# Minibinder variants against a gammaproteobacterial HEPN domain-containing protein

Target, a HEPN domain-containing protein from Gammaproteobacteria: MDSIEFLNFSKKIITLEPINEIDYRQVVSRSYYCAYHQVRIKADNLGIPVNAYKGGSHASLRQTLIELRPANRILKGIAFRLNNFHTLRVNADYKLDLVITEKTANESIQMCEKIINELNHA

Starting binder: SLTRAQLTEDLEDYVDFFEELGAAAKKLKDPSEAAEQASSYLTVMGGHIEKTLNELASRGLVTEKSEKLKARYEKAKKAIEKLHKEQAKLAQ

The predicted pose of the binder on its target:
Amino acid sequence: MDSIEFLNFSKKIITLEPINEIDYRQVVSRSYYCAYHQVRIKADNLGIPVNAYKGGSHASLRQTLIELRPANRILKGIAFRLNNFHTLRVNADYKLDLVITEKTANESIQMCEKIINELNHA
Amino acid sequence: SLTRAQLTEDLEDYVDFFEELGAAAKKLKDPSEAAEQASSYLTVMGGHIEKTLNELASRGLVTEKSEKLKARYEKAKKAIEKLHKEQAKLAQ
Repeated sequence: MDSIEFLNFSKKIITLEPINEIDYRQVVSRSYYCAYHQVRIKADNLGIPVNAYKGGSHASLRQTLIELRPANRILKGIAFRLNNFHTLRVNADYKLDLVITEKTANESIQMCEKIINELNHA
Repeated sequence: SLTRAQLTEDLEDYVDFFEELGAAAKKLKDPSEAAEQASSYLTVMGGHIEKTLNELASRGLVTEKSEKLKARYEKAKKAIEKLHKEQAKLAQ
């Protein structure tokens, strides 16, 4: 399975009629996982060992890119974007008392596309 | 341990990113979920900046460049803190 399919699914969900908050939450979650896997695949292709840090695989990926030597400014910036995006995914998946809007869902699609575009220049 | 050059390079990148996101956050006049997430991201970035500044100072690695970067960070941080203070008043 190509990880871009997570984003393709988000783009399909956002066109649903009727559409509900659960759909917006899935758009956020699926867009995040597309971005996460695209970054991880890029790191693997560059030979970057991403399992060196404590915590889950998401935190280990971000910390590895932030502390990479020699420094890669593009990957460092992507790691910070991915950290914010992970927070949105946690909200969408676990914080049932929050309201997740169409605006947030669309911003998640755009954030995933921005990360993918930046990866092409890494 | 990182060299003076490596720490200063990290600091510059972090401050550049912090200023970029801080400027974007100022353009958001309406409170929104996205503005809250940007504020959370700025808090994490600020932590990395302050950790790097502390290491430079504690190891005697401060330079004119790192002092200028510290000043840029502190100016941007104050602007963001003022914005958050005004938002807290409106929420009352």

None of these binders was made or tested; all structures and binding effects are predictions.

## Helix 2 and target T87 and T104

E33T+E36T+M45V was predicted to be advantageous over the starting design. On binder helix 2, T33 kept the hydrogen bond that E33 had made to target T104. E36 had lacked a stable partner, whereas T36 rested against target T87. V45 met target F80 as the methionine had, and binder V44 now reached that ring too. Closer packing may explain the gain, though no mutation was isolated. This variant became the reference, the best design so far and the basis for subsequent mutations.

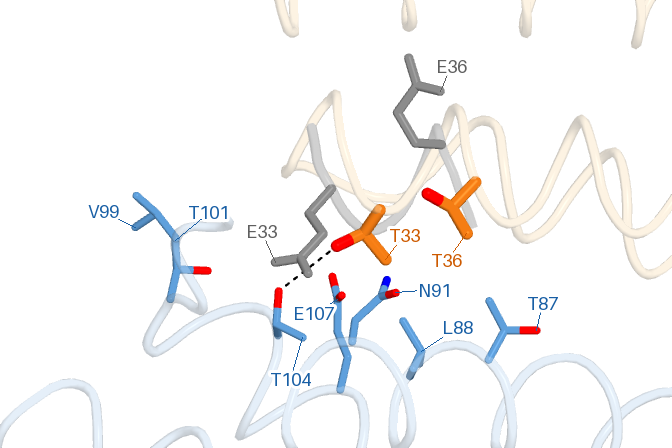
E33T and E36T near target T87 and T104, with old side chains gray, new ones orange and target residues blue. Dashes in these pictures mark polar contacts in a single prediction; the text counts only contacts that most of the models share.

## Helix 1 along target R69 to R81

With Q6H+F17D+E20W, the modelled interface deteriorated sharply. In the reference, binder F17 lay against target R73, K76, G77 and F80, E20 formed a salt bridge with target R81, and Q6 only grazed target R69. The variant could not be placed reliably, leaving its contacts unknown. Burying a charge at position 17 and removing one at position 20 were both plausible costs.

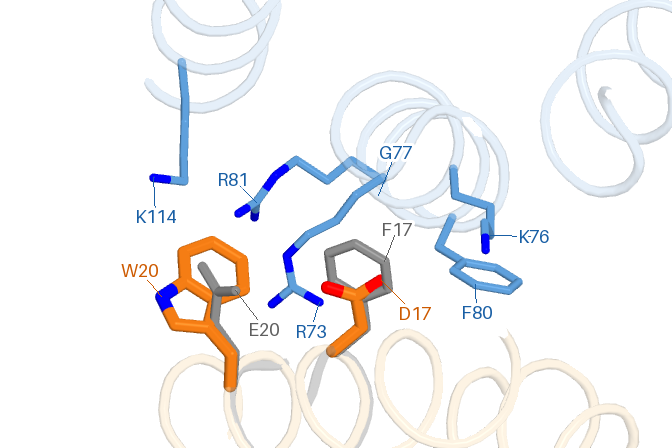
F17D and E20W, overlaid on the earlier pose beside target R73, F80 and R81.

D16P+F17Y+Q37S was far inferior by the score. Binder D16 had paired with target R73, while Q37 had only brushed target L88 and M111. No dependable binding geometry emerged. Proline may have disturbed helix 1, and the tyrosine hydroxyl may have suited the site beside target G77 and F80 poorly.

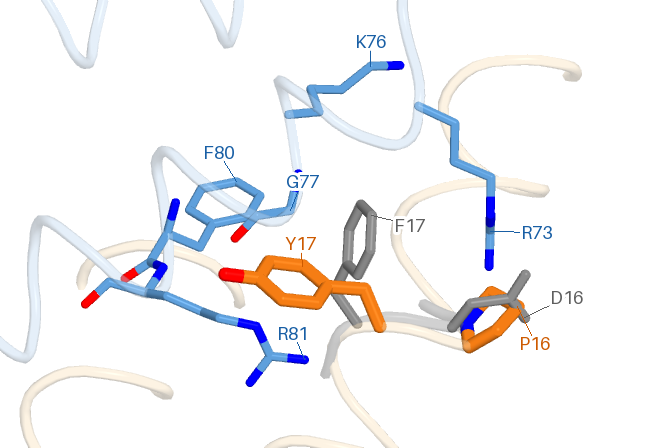
F17Y and D16P, overlaid on the earlier pose near target R73, G77 and F80.

F17S alone was predicted to be damaging. The binder's placement became uncertain, probably because a small polar serine could not cover the surface that phenylalanine had occupied, formed by target G77, F80, R73 and K76.

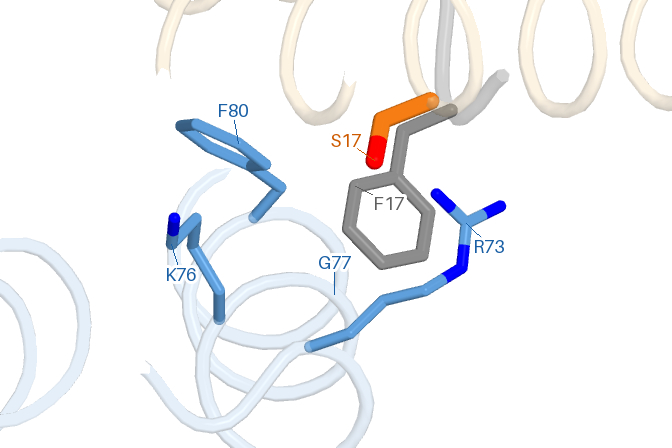
F17S with target R73, K76, G77 and F80.

L2K+E9D+D16L was expected to be a much weaker binder. Binder L2, in the N-terminal loop, had leaned on target R69, E9 had skimmed target A71, and D16 had formed a salt bridge with target R73. The new arrangement was unresolved, but adding a lysine and removing an acid plausibly worked against this basic stretch of the target.

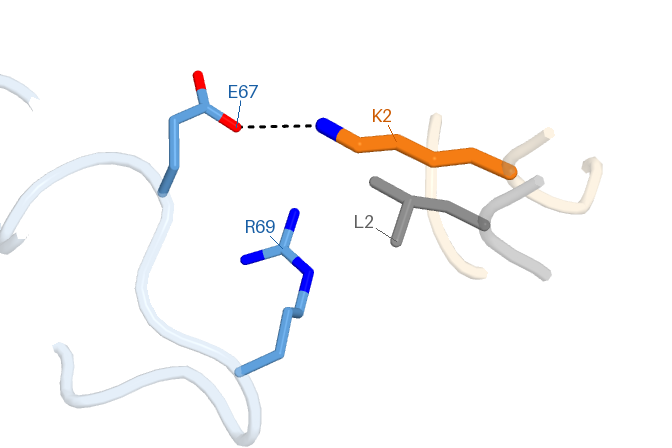
L2K beside target E67 and R69.

F17D+E20Q+L21A was predicted to be severely damaging. It put a charge in place of the binder's F17 ring, neutralized the partner of target R81, and shortened a leucine at the edge of target F80 and R81. No trustworthy complex resulted, and the three effects could not be separated.

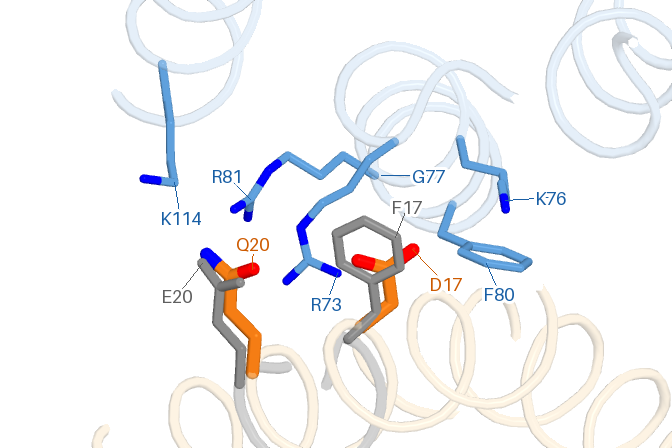
F17D and E20Q, overlaid on the earlier pose near target G77, F80 and R81.

Under L2D+D13K+V45M, the modelled interface deteriorated greatly. Binder D13 had formed salt bridges with target R73 and K76, so a lysine there may have been repelled. The other mutations altered the binder's contacts with target R69, at position 2, and F80, at position 45. Without a reliable pose, the cause remained open.

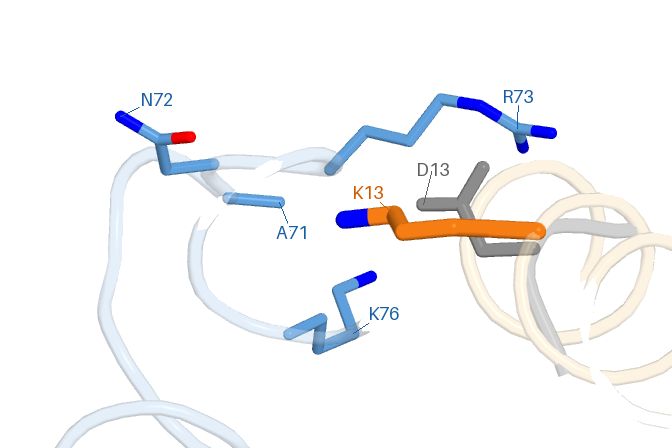
D13K, overlaid on the earlier pose beside target R73 and K76.

L2W+D10V+F17D was also far inferior by the score. It enlarged the binder residue against target R69, removed the acid bridging target R69 and K76, and again placed aspartate at position 17. Like the earlier variants carrying F17D, it found no convincing placement, although that mutation was never examined alone.

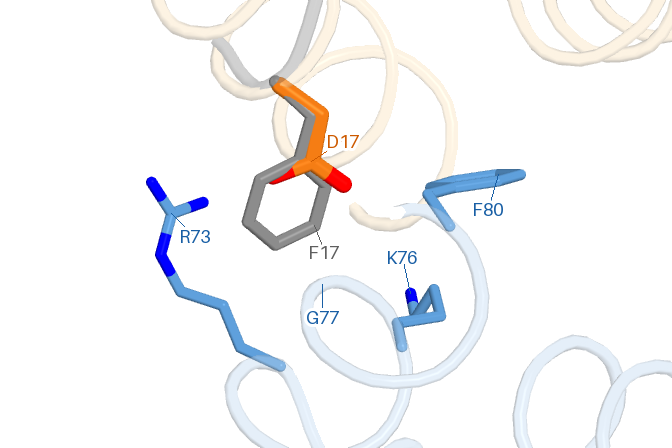
F17D, overlaid on the earlier pose among target R73, K76, G77 and F80.

F17I was expected to be a much stronger binder and became the reference. Isoleucine touched the same target residues as phenylalanine: R73, K76, G77 and F80. Elsewhere, binder E9 settled against target A71, and binder D30 gained contact with target K103 and a backbone hydrogen bond to E107. Binder Y41 lost its hydrogen bond to target N84. A compact but still hydrophobic side chain may have fitted better over the target glycine, letting the binder seat more fully.

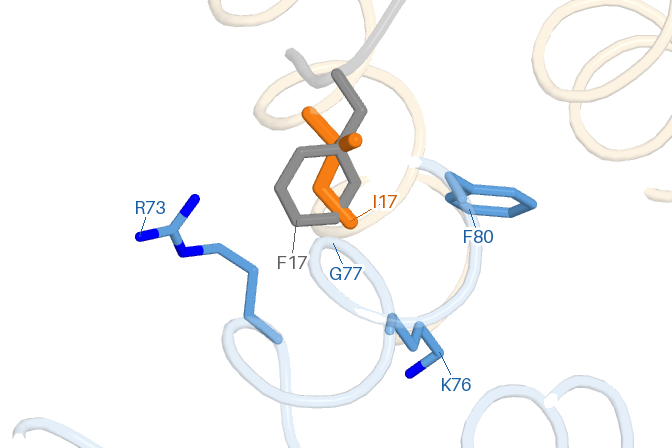
F17I against target R73, K76, G77 and F80.

## Target F80 and its charged flanks

With Y14F+A24E+Q37A, the modelled interface improved, and all three mutations were carried forward. Binder F14 retained the tyrosine's contacts with target I66, K76 and F80, suggesting that the hydroxyl was dispensable. A24 had made no lasting contact, whereas E24 formed salt bridges with target R81 and K114. A37 exchanged the glutamine's packing against target N84 for a backbone hydrogen bond.

Binder Y41 also recovered its hydrogen bond to target N84 and T36 its contact with target T87, while T33 lost a hydrogen bond to target E107. The added charge pairing could have helped, but the gain belonged to the combination.

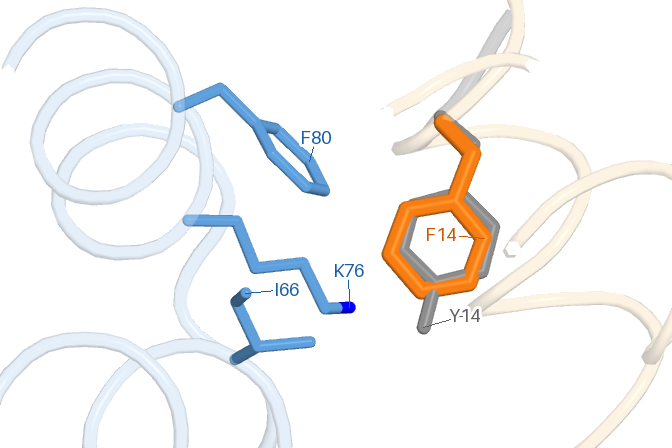
Y14F beside target I66, K76 and F80.

D10N+E24I+V44A was predicted to be highly damaging. It removed the binder's negative charges opposite target R69 and K76 and opposite R81 and K114, and trimmed the valine lying against target F80 and N83. The pose was poorly defined, perhaps because charge pairing and packing were weakened together.

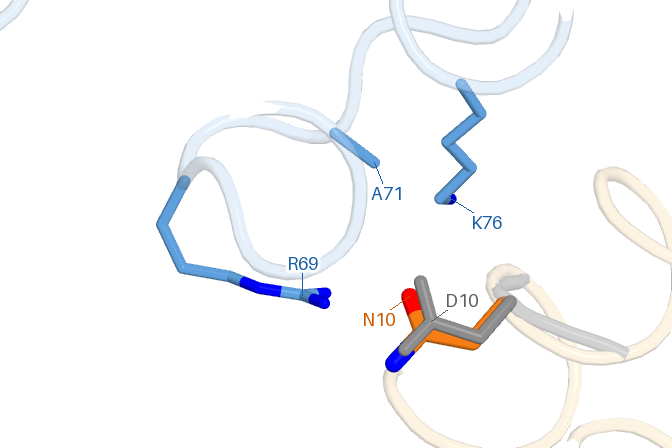
D10N, overlaid on the earlier pose near target R69 and K76.

I17A+E24R+D30P was expected to bind much more weakly. No credible complex was obtained, but each mutation had a possible cost. Alanine offered less bulk than binder I17 beside target F80, arginine reversed the charge facing target R81 and K114, and proline constrained the binder loop that had met target K103, T104 and E107.

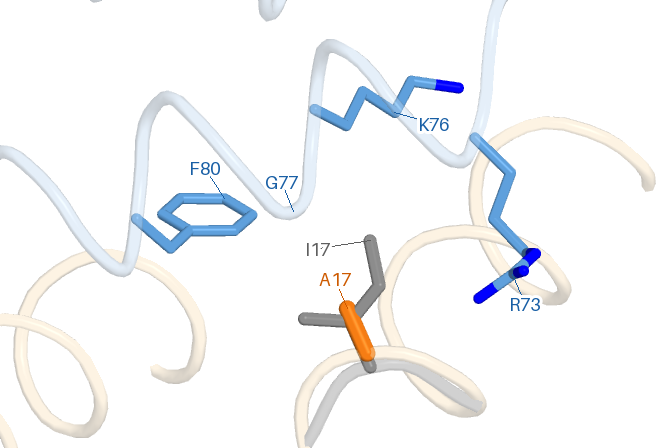
I17A, overlaid on the earlier pose among target R73, K76, G77 and F80.

D10Y was inferior by the score. The tyrosine lay against target R69, but the aspartate's salt bridges to target R69 and K76 disappeared. Binder D16 gained a salt bridge to target R73 and L21 reached target F80, while binder E9, D13 and V44 lost packing with target A71, K76 and N83, respectively. Aromatic contact apparently could not make up for the missing charge.

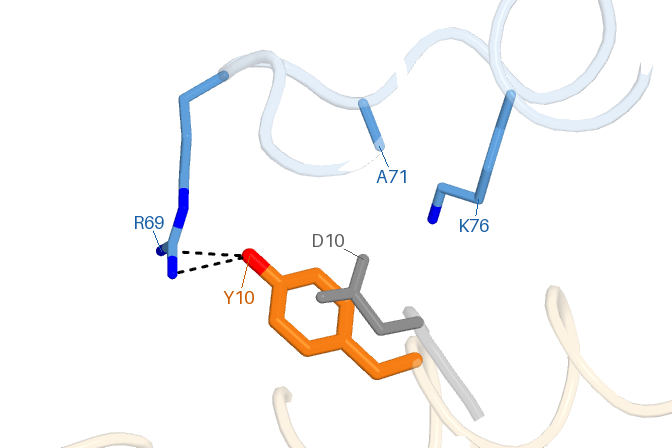
D10Y with target R69, A71 and K76.

## Target N84 and the periphery

With A37H, the modelled interface deteriorated. On binder helix 2, histidine hydrogen-bonded to target N84, as the alanine backbone had, and pressed against target N84 and M111. Binder D16 and T33 gained polar contacts with target R73 and E107, respectively. However, binder E24 lost its salt bridge to target K114, D30 its backbone hydrogen bond to target E107, and T36 its contact with target T87. The larger side chain may have shifted the surrounding interface.

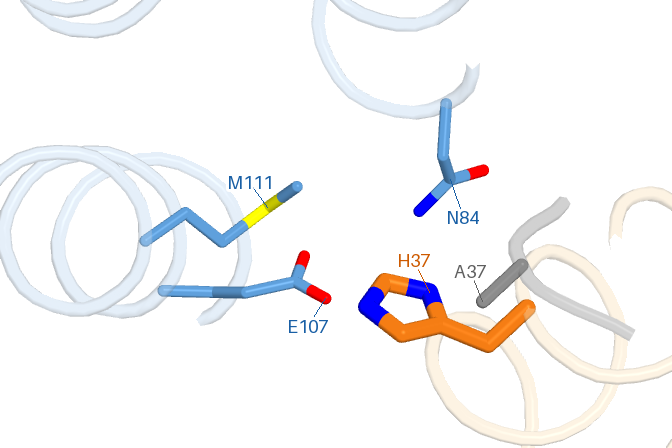
A37H near target N84, E107 and M111.

K68E was predicted to be tolerated, with essentially no change, and was not retained. Neither side chain at this position on binder helix 3 engaged the target consistently, which probably explains why reversing the charge mattered so little.

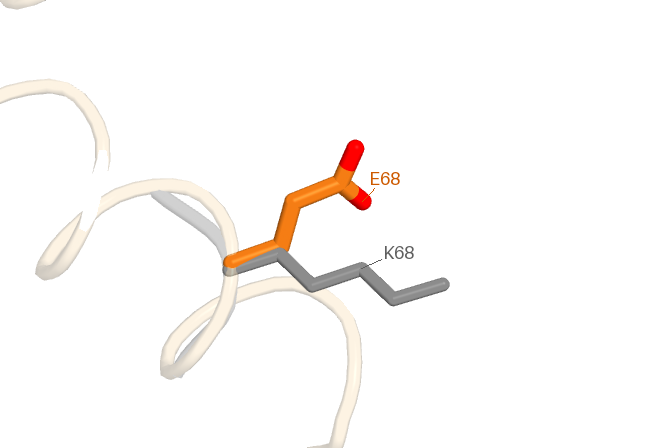
K68E, with no target residue near enough to be drawn.

D16N was about level with the reference by the score and was not carried forward. Both aspartate and asparagine made only marginal contact with target R73. The salt bridge seen in some other variants was absent from this reference, so there was apparently little to lose.

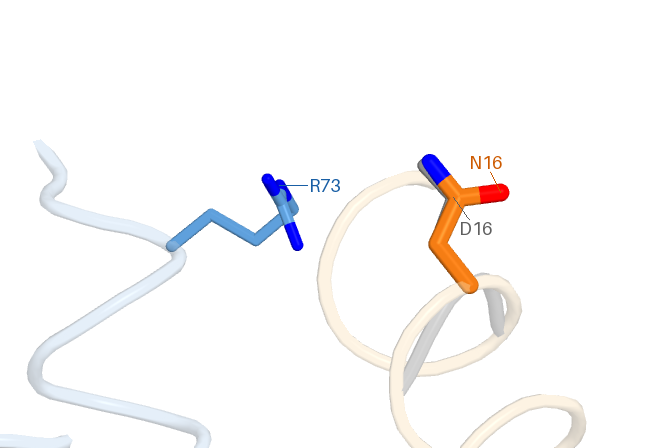
D16N beside target R73.

## The interface as a whole

The best design carried Y14F+F17I+A24E+E33T+E36T+Q37A+M45V. It was far superior to the start by the score, and its interface was predicted with confidence.

Final binder: SLTRAQLTEDLEDFVDIFEELGAEAKKLKDPSTAATAASSYLTVVGGHIEKTLNELASRGLVTEKSEKLKARYEKAKKAIEKLHKEQAKLAQ

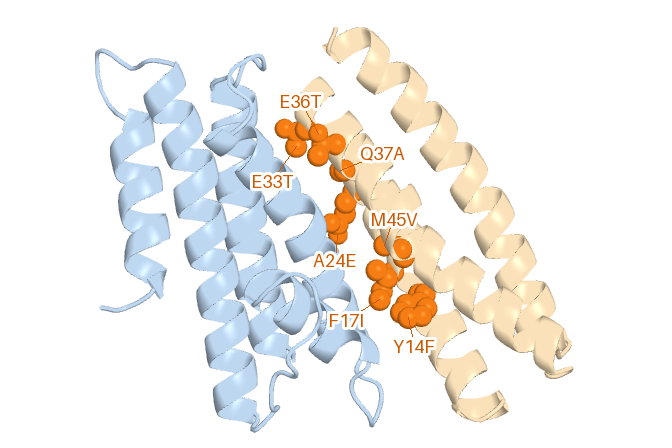
The whole final complex, with the target pale blue, the binder pale orange and side chains that differ from the start as orange spheres.

The predictions favored a hydrophobic center around target F80, supplied by binder F14, I17, V44 and V45 and bordered by H48. Position 17 gave the clearest preference: isoleucine surpassed phenylalanine, and serine fell below it. Around this center, the favored design set acids against the target's basic residues, with binder D10 facing R69 and K76, D13 facing K76, E20 facing R73 and R81, and E24 facing R81 and K114. Of these acids, only D10 was mutated alone.

Further along, the predictions favored a small residue at binder position 37, which joined S40 and Y41 at target N84. Binder T36 met target T87 and L88, and the loop around D30 engaged target K103, T104 and E107. Positions 16 and 68 accepted the single mutations tried. The models argued against small polar residues at 17, loss of the acid at 10 and added bulk at 37. Less directly, the combined variants counselled against charge at 17, prolines at the interface, and positive residues opposite the target's arginines and lysines.